Mutations in a minibinder designed against a Thermoprotei lipoate–protein ligase

The starting design was an 87-residue minibinder that lay against lipoate–protein ligase from Thermoprotei, using a short strand and a helix for most of its contacts. All structures and binding effects described here were computed, and none was tested by experiment.

Target sequence: MNNSIKKSITHRVPGGKTLKIDAEFKDDVIVDIVISGDFFAYPEEGIEMLENDLKGKTINEAIRIIDDYRDKIELLGISLDNIKNLLIEIFRGES

Starting design: QKGLKMRKFDFELSAKGEGAEEQAKYRLSLLFEAYEKYKDDEKVLEAIRETVRELFKYFEDYREEILELLEEIGNEEFYNLVMEALQ

Predicted structure:
């Protein structure tokens, strides 16, 4: 039986940026994650690379990986800190 | 050439909700920011053109407002890019 829990959180500023994280957790491990919203990533595969690197990681490992991406990708409209903070929020059950 | 990808929430649903006009304007402004920063990357220019087409397709009710903002931005090269993408 699958004991994973799917969670979703959206931060939307009226007339502004939108960031959504859909994540599946088994204990503190990210089984799956989708990061979407109204922003650009450069290079184009950047968010997919991040999503793939986060799979199978604990929340603490994920935080370190996101910080390491500061040297790997550029984002317009949102920041890596926005993603990190929202991931922490969804894991803890905060809104 | 590294290209650019918009991580879209959902153009169609965004265009139907409250704040859709502001969302349309935000997306145009973000496209202009991407243009200014990455216009030397041809894959980025193609991504901008496609996103412009989607913007006008899904936010057609706000076409006049989007075009007004495009004129207010006042960048001739970006204006031409947008208009050519729509042809």
């Amino acid at each position: 039986m699958n004991n994973s829990i799917k969670k979703s959180i959206t931060h939307r500023v009226p007339g502004g940026k939108t960031l959504k994280i859909d994540a599946e957790f088994k204990d503190d491990v990210i089984v799956d994650i989708v990061i979407s919203g109204d922003f650009f990533a450069y290079p184009e595969e950047g968010i997919e690379m991040l999503e793939n690197d986060l799979k199978g990681k604990t929340i603490n490992e994920a935080i370190r990986i996101i910080d390491d991406y500061r040297d790997k990708i550029e984002l317009l409209g949102i920041s890596l800190d926005n993603i990190k903070n929202l991931l922490i929020e969804i894991f803890r059950g905060e809104s | 050439q590294k290209g650019l990808k918009m991580r879209k929430f959902d153009f169609e649903l965004s265009a139907k909700g409250e704040g859709a006009e502001e969302q349309a304007k935000y997306r145009l402004s973000l496209l202009f920011e991407a243009y200014e920063k990455y216009k030397d990357d041809e894959k980025v220019l193609e991504a901008i053109r496609e996103t412009v087409r989607e913007l006008f397709k899904y936010f057609e009710d706000y076409r006049e407002e989007i075009l007004e903002l495009l004129e207010e931005i006042g960048n001739e090269e970006f204006y031409n890019l947008v208009m050519e993408a729509l042809q």

The binder's strand, Lys5 to Arg7, paired with the target strand running from Gly37 to Ala41. Just before it, binder Lys2 and Leu4 rested on target Tyr42. The binder's second helix ran from target Gly15 past Asp38 and Phe40 to Glu74 and Leu76. Below, target residues are always identified as such, and all others belong to the binder.

With lysine in place of Met6, predicted affinity was lower. The methionine had packed from the strand against target Asp38 and Phe40, whereas lysine kept only the Phe40 contact, and nearby Phe9 lost its backbone hydrogen bond to target Gly37. An uncharged side chain probably suited this partly aromatic surface better.

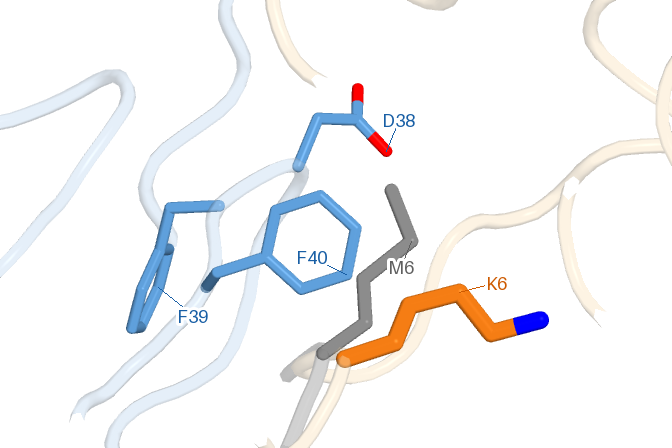
Lysine in place of Met6 beside target Asp38, Phe39 and Phe40, with the old side chain gray, the new one orange and target residues blue. The close-ups each come from a single predicted structure, whose polar contacts are dashed; the description keeps to bonds found in a majority of the models.

Tyrosine in place of Glu22, in the second helix, gave a poorer predicted binder. The glutamate had only grazed target Gly15, while tyrosine packed on it and hydrogen-bonded to its backbone. Losses elsewhere may have outweighed this gain: Tyr26 stopped packing on target Asp38, and Asp41 lost its hydrogen bond to target Tyr42.

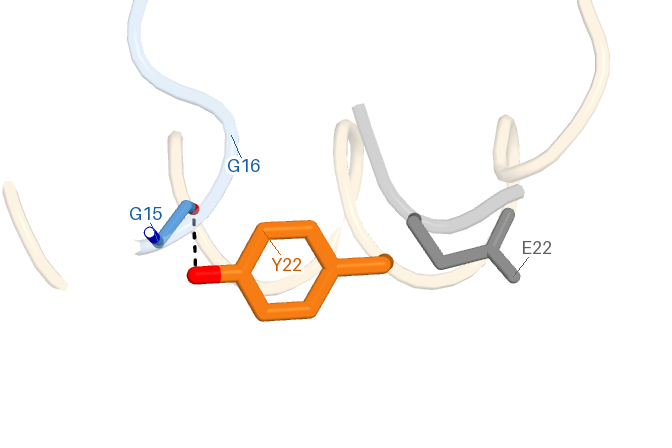
Tyrosine in place of Glu22, near target Gly15 and Gly16.

Lysine in place of Arg7 left computed binding essentially unchanged. It preserved strand pairing and the packing on target Phe39 and Ile47, but gave up the salt bridge to target Glu51 and the hydrogen bond to the backbone of target Ile35. Those polar contacts apparently added little, and arginine was retained.

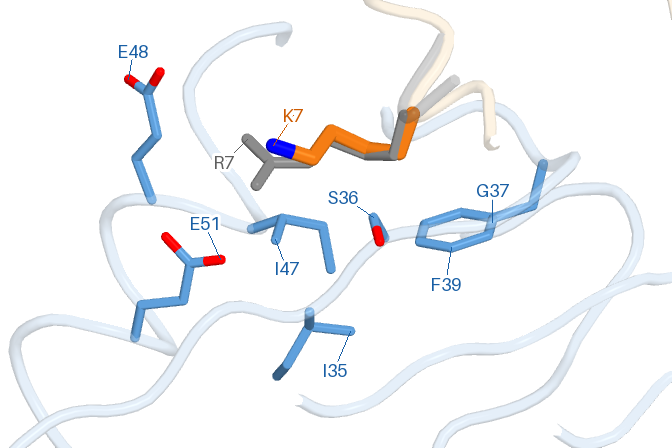
Lysine in place of Arg7, with target Ile35, Phe39, Ile47 and Glu51 among the residues shown.

Predicted affinity decreased with isoleucine in place of Leu30. From the second helix, leucine had reached target Phe39, Phe40 and Leu76, but isoleucine reached only Phe40, and Ala34 and Tyr38 also lost packing. Branching closer to the backbone probably fitted this hydrophobic patch less well.

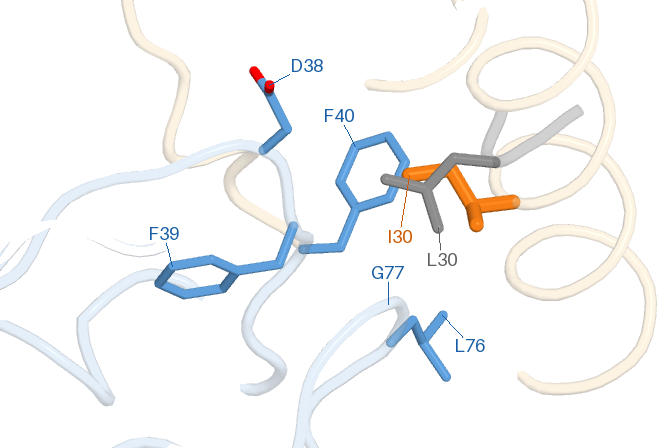
Isoleucine in place of Leu30, facing target Phe39, Phe40 and Leu76.

Histidine in place of Tyr26, a turn earlier in that helix, made the design less likely to bind, by the model. It kept most of the tyrosine's contacts along target Gly15 to Lys17 and with Asp38, but Lys2, Arg7 and Phe9 lost backbone hydrogen bonds to the target. The smaller ring may have supported the overall pose less well.

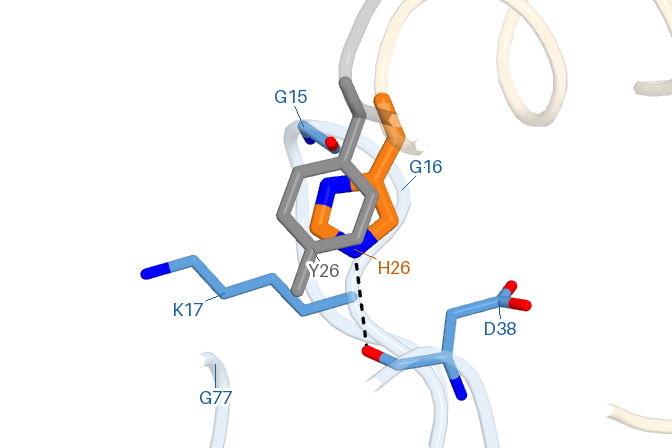
Histidine in place of Tyr26, alongside target Gly15, Gly16, Lys17 and Asp38.

With histidine in place of Leu4, computed binding went down sharply. This loop residue left target Phe40 and Tyr42 and instead hydrogen-bonded to target Glu51. Lys2 also lost its hold on target Tyr42, Pro43 and Glu44, suggesting that leucine had anchored the binder's N-terminus.

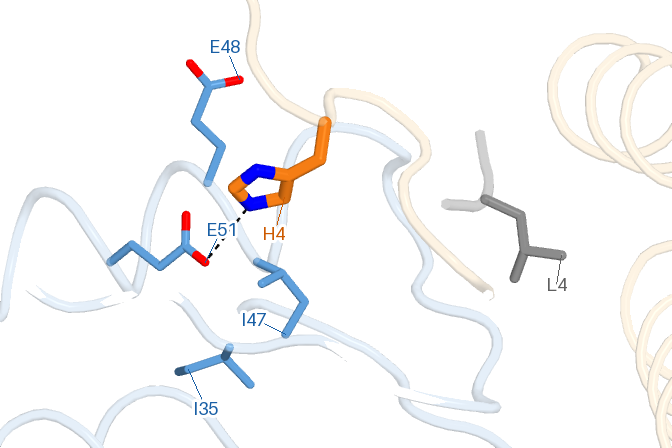
Histidine in place of Leu4 near target Ile47, Glu48 and Glu51, with the old binder overlaid on the new pose.

Tryptophan in place of Phe11, in the first helix, increased predicted affinity. Phenylalanine had made no consistent target contact, whereas tryptophan, whose ring carries an NH donor, hydrogen-bonded to target Asp38. Met6 also gained packing on target Phe39, although Arg7 lost a backbone bond to target Gly37. The new side-chain bond was a plausible source of the gain, and this variant became the best design so far.

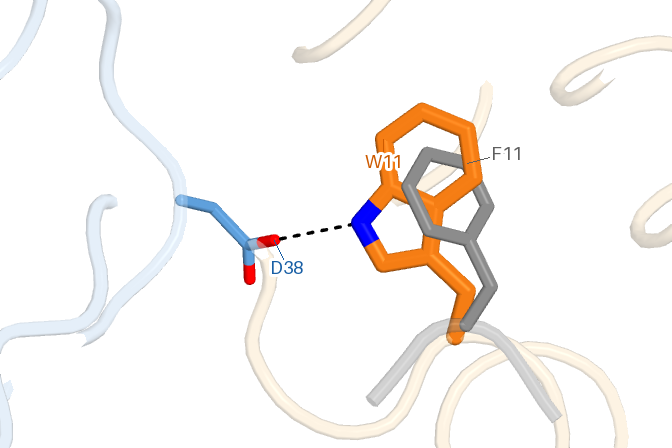
Tryptophan in place of Phe11, next to target Asp38.

Leucine in place of Ala34 made that design a much poorer predicted binder. Alanine had packed from the second helix onto target Phe40. The variant could not be placed on the target with confidence, so crowding by the larger side chain remained only a possible explanation.

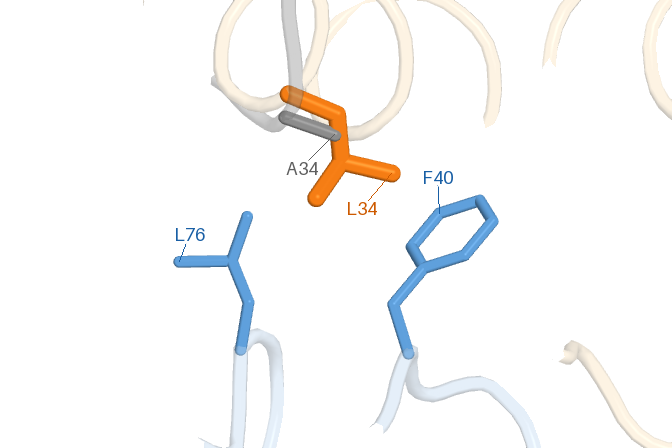
Leucine in place of Ala34, shown with target Phe40 and Leu76.

Predicted affinity was far lower with tyrosine in place of Leu4. The ring still packed on target Phe40 and Tyr42, and Arg7 and Gln23 gained contacts, but Lys2 again came away from target Tyr42, Pro43 and Glu44. Touching the same aromatic residues was evidently insufficient, perhaps because the bulkier side chain displaced the loop.

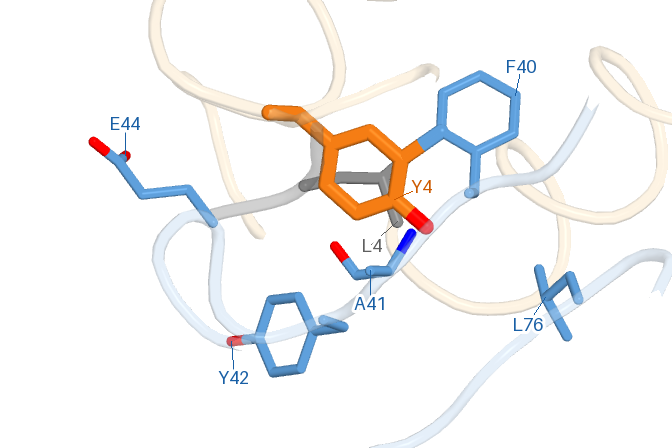
Tyrosine in place of Leu4, with target Phe40, Ala41, Tyr42, Glu44 and Leu76.

Asparagine in place of Leu4 lowered computed binding. Although close to leucine in size, this polar residue left target Phe40 and Tyr42 and merely brushed target Glu44, and the same Lys2 contacts disappeared. The site seemed to need both the shape and the hydrophobicity of leucine.

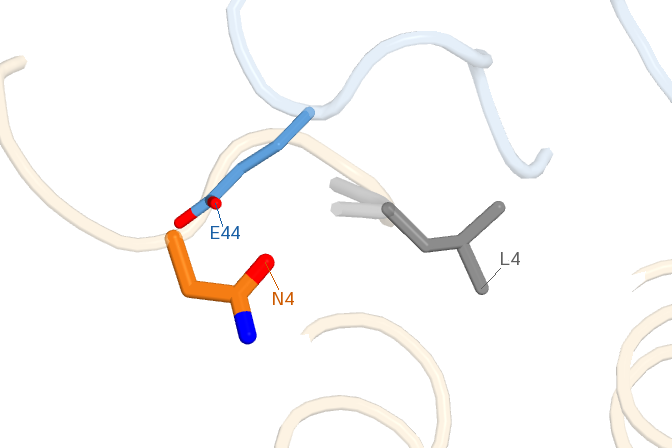
Asparagine in place of Leu4 near target Glu44, with the old binder overlaid on the new pose.

Leucine in place of Arg27, in the second helix, yielded a better predicted binder. A salt bridge to target Asp38 gave way to packing on the same residue. Trp11 now packed there too, and Phe9 and Gln23 reached target Thr10 and Gly15, respectively, while Tyr26 and Leu30 lost some contacts. Close packing around the aspartate may have been worth more than the ion pair. This mutation joined Trp11 in the best design so far.

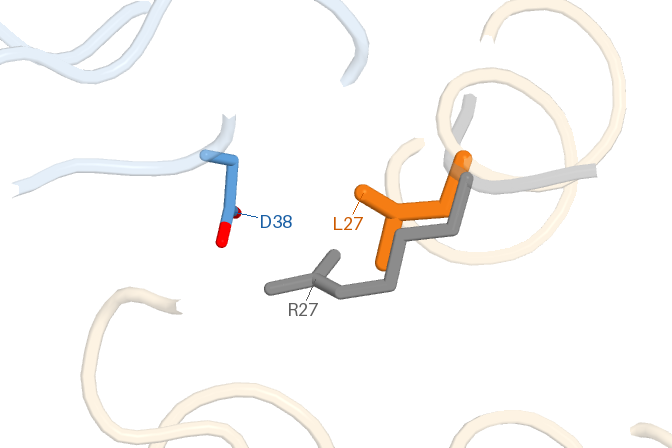
Leucine in place of Arg27, beside target Asp38.

With prolines in place of both Lys2 and Lys43, predicted affinity decreased. Pro2 still touched target Pro43 but lost the packing on target Tyr42 and the backbone hydrogen bond to target Glu44, consistent with proline's lack of an amide hydrogen. In the third helix, the other proline forfeited the salt bridge from Lys43 to target Glu44. Either mutation could have been responsible.

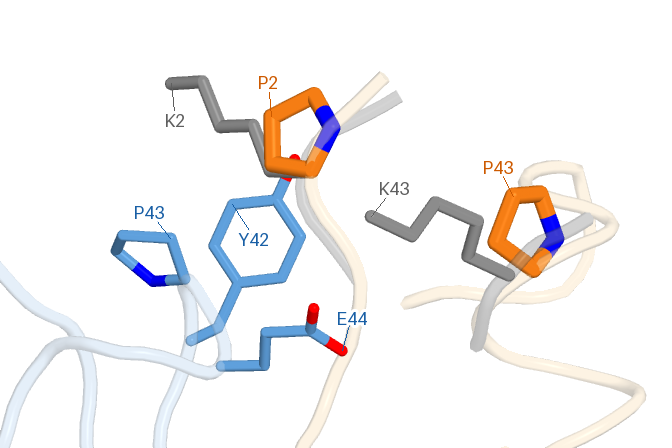
Prolines in place of Lys2 and Lys43, around target Tyr42, Pro43 and Glu44.

Tyrosine in place of Leu4, combined with leucine in place of Ala34, made the design far less likely to bind, by the model. Tyr4 added a hydrogen bond to target Glu74, and Leu34 packed on target Leu76 as well as Phe40, yet Lys2 was again dislodged. Each mutation had been unfavorable alone, and the extra contacts did not rescue the pair.

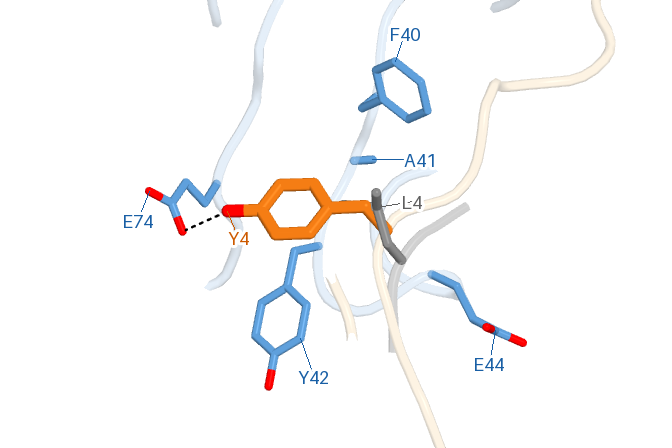
Tyrosine in place of Leu4 in the double variant, with target Phe40, Ala41, Tyr42, Glu44 and Glu74.

Computed binding went down with alanine in place of Tyr38. From the second helix, tyrosine had packed on target Tyr42, Glu74 and Leu76 and hydrogen-bonded to Glu74. Alanine was too short to do either, and new packing by Lys37 on target Glu74 and Leu76 apparently did not compensate.

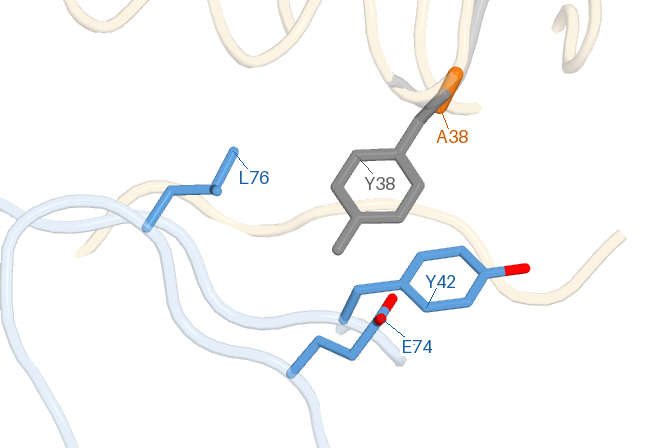
Alanine in place of Tyr38, opposite target Tyr42, Glu74 and Leu76.

Tyrosine in place of Phe9, in the loop after the strand, made no appreciable difference to predicted affinity. Both rings packed on target Thr10, Arg12, Thr18, Lys20 and Gly37, with the same backbone hydrogen bonds. The added hydroxyl found no partner, and phenylalanine was kept.

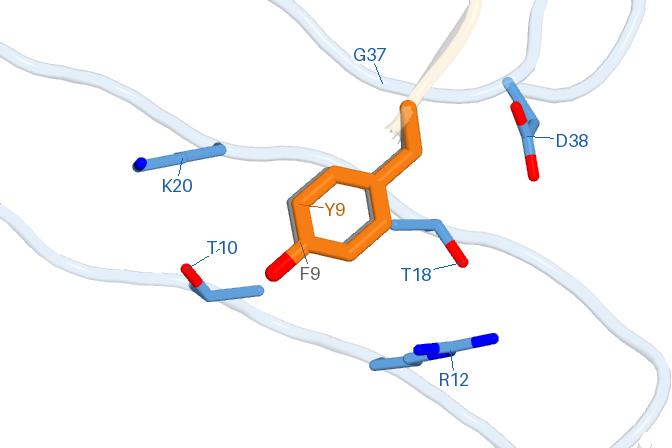
Tyrosine in place of Phe9, among target Thr10, Arg12, Thr18, Lys20, Gly37 and Asp38.

With tyrosine in place of Leu30, predicted affinity decreased steeply. Tyrosine kept the packing on target Phe40, Leu76 and Gly77 and added a hydrogen bond to target Lys17. However, Leu4 lost target Tyr42, Met6 lost target Phe39, and the contacts of Arg7 shifted. Together with the isoleucine result, this suggested a site closely matched to leucine's shape.

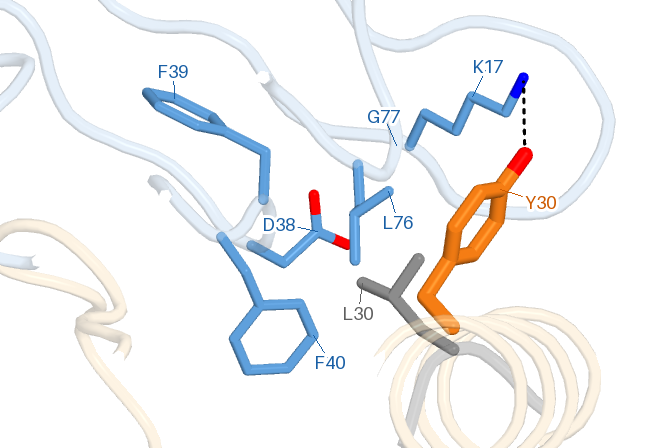
Tyrosine in place of Leu30, with target Lys17, Phe40, Leu76 and Gly77 among the residues shown.

Glutamate in place of Tyr38 produced a far poorer predicted binder. It still touched target Tyr42, but it put a negative charge beside target Glu74, where tyrosine had made a hydrogen bond. Lys2 and Lys8 also lost backbone bonds to the target. Repulsion probably explained why glutamate cost more than alanine.

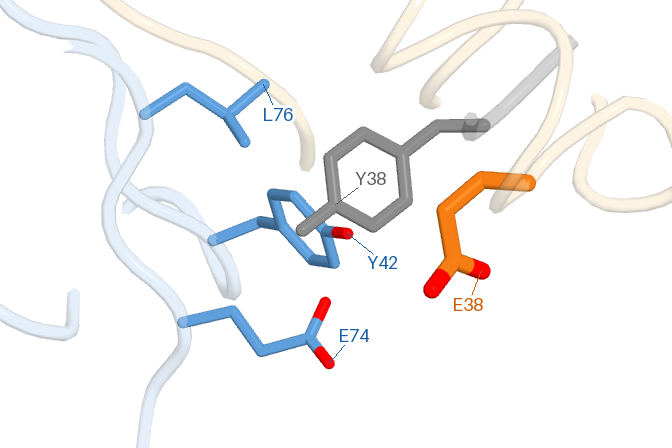
Glutamate in place of Tyr38, near target Tyr42, Glu74 and Leu76.

With lysine in place of Ser14 and tryptophan in place of Tyr26, computed binding went up. In the first helix, serine had hydrogen-bonded to target Arg12. Lysine packed on that arginine despite their like charges, hydrogen-bonded to target Thr18 and formed a salt bridge with target Asp38. Tyr26 had by then been touching target Gly15, Gly16 and Gly77, whereas the broader tryptophan covered target Gly16, Lys17, Asp38 and Gly77. Their contributions could not be separated, and both were carried into the best design so far.

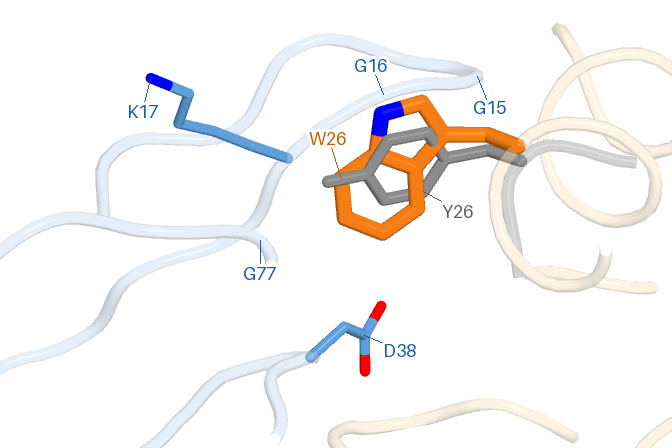
Tryptophan in place of Tyr26, with target Gly15, Gly16, Lys17, Asp38 and Gly77.

Predicted affinity was lower with isoleucine in place of Lys14 and threonine in place of Val44. Ile14 packed on target Arg12 but lost the bonds to target Thr18 and Asp38. In the third helix, the more polar Thr44 scarcely reached target Tyr42, on which valine had packed. Either loss, or both, could have accounted for the decline.

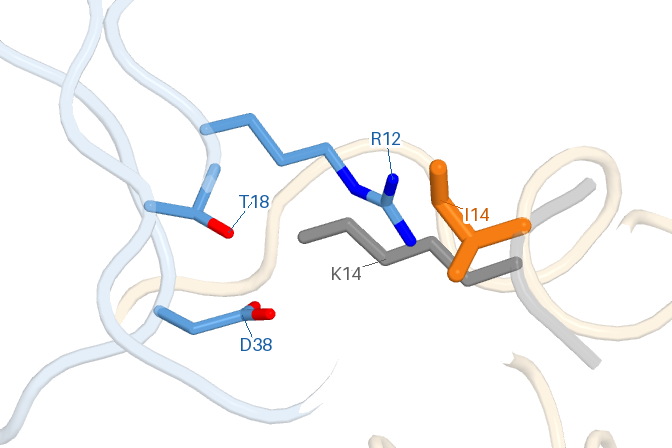
Isoleucine in place of Lys14, near target Arg12, Thr18 and Asp38.

The best design overall carried tryptophan in place of Phe11, lysine in place of Ser14, tryptophan in place of Tyr26 and leucine in place of Arg27. Its predicted affinity was far higher than that of the starting design, and its interface was modeled with confidence.

Final design: QKGLKMRKFDWELKAKGEGAEEQAKWLLSLLFEAYEKYKDDEKVLEAIRETVRELFKYFEDYREEILELLEEIGNEEFYNLVMEALQ

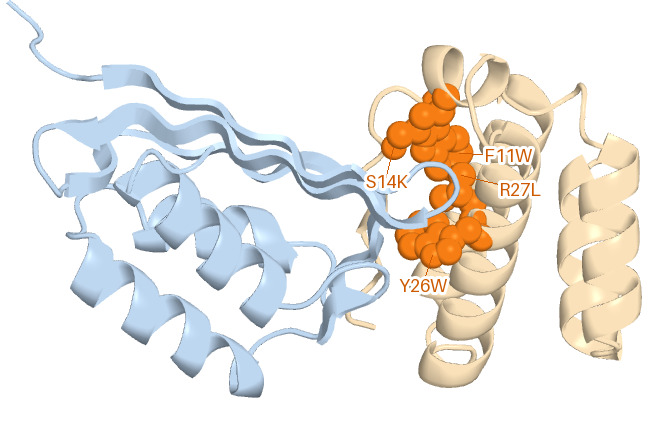
The whole final complex, with the target pale blue, the binder pale orange and the side chains that differ from the start as orange spheres.

For this target, the predictions favored a binder that paired with the exposed target strand and covered target Phe40 and Tyr42 with closely fitting hydrophobic side chains: leucine at positions 4 and 30, methionine at 6 and a small alanine at 34. Position 38 was best served by tyrosine, which could both pack and donate a hydrogen bond to target Glu74. Around target Asp38, they favored tryptophan as a donor at 11, leucine over arginine at 27, and the combination of lysine at 14 with tryptophan at 26. Position 7 accepted either arginine or lysine, and position 9 either phenylalanine or tyrosine. The predictions argued against extra bulk at positions 4, 30 and 34, polar residues at 4, a negative charge beside target Glu74, and new local contacts that came at the expense of the N-terminal loop or the strand pairing.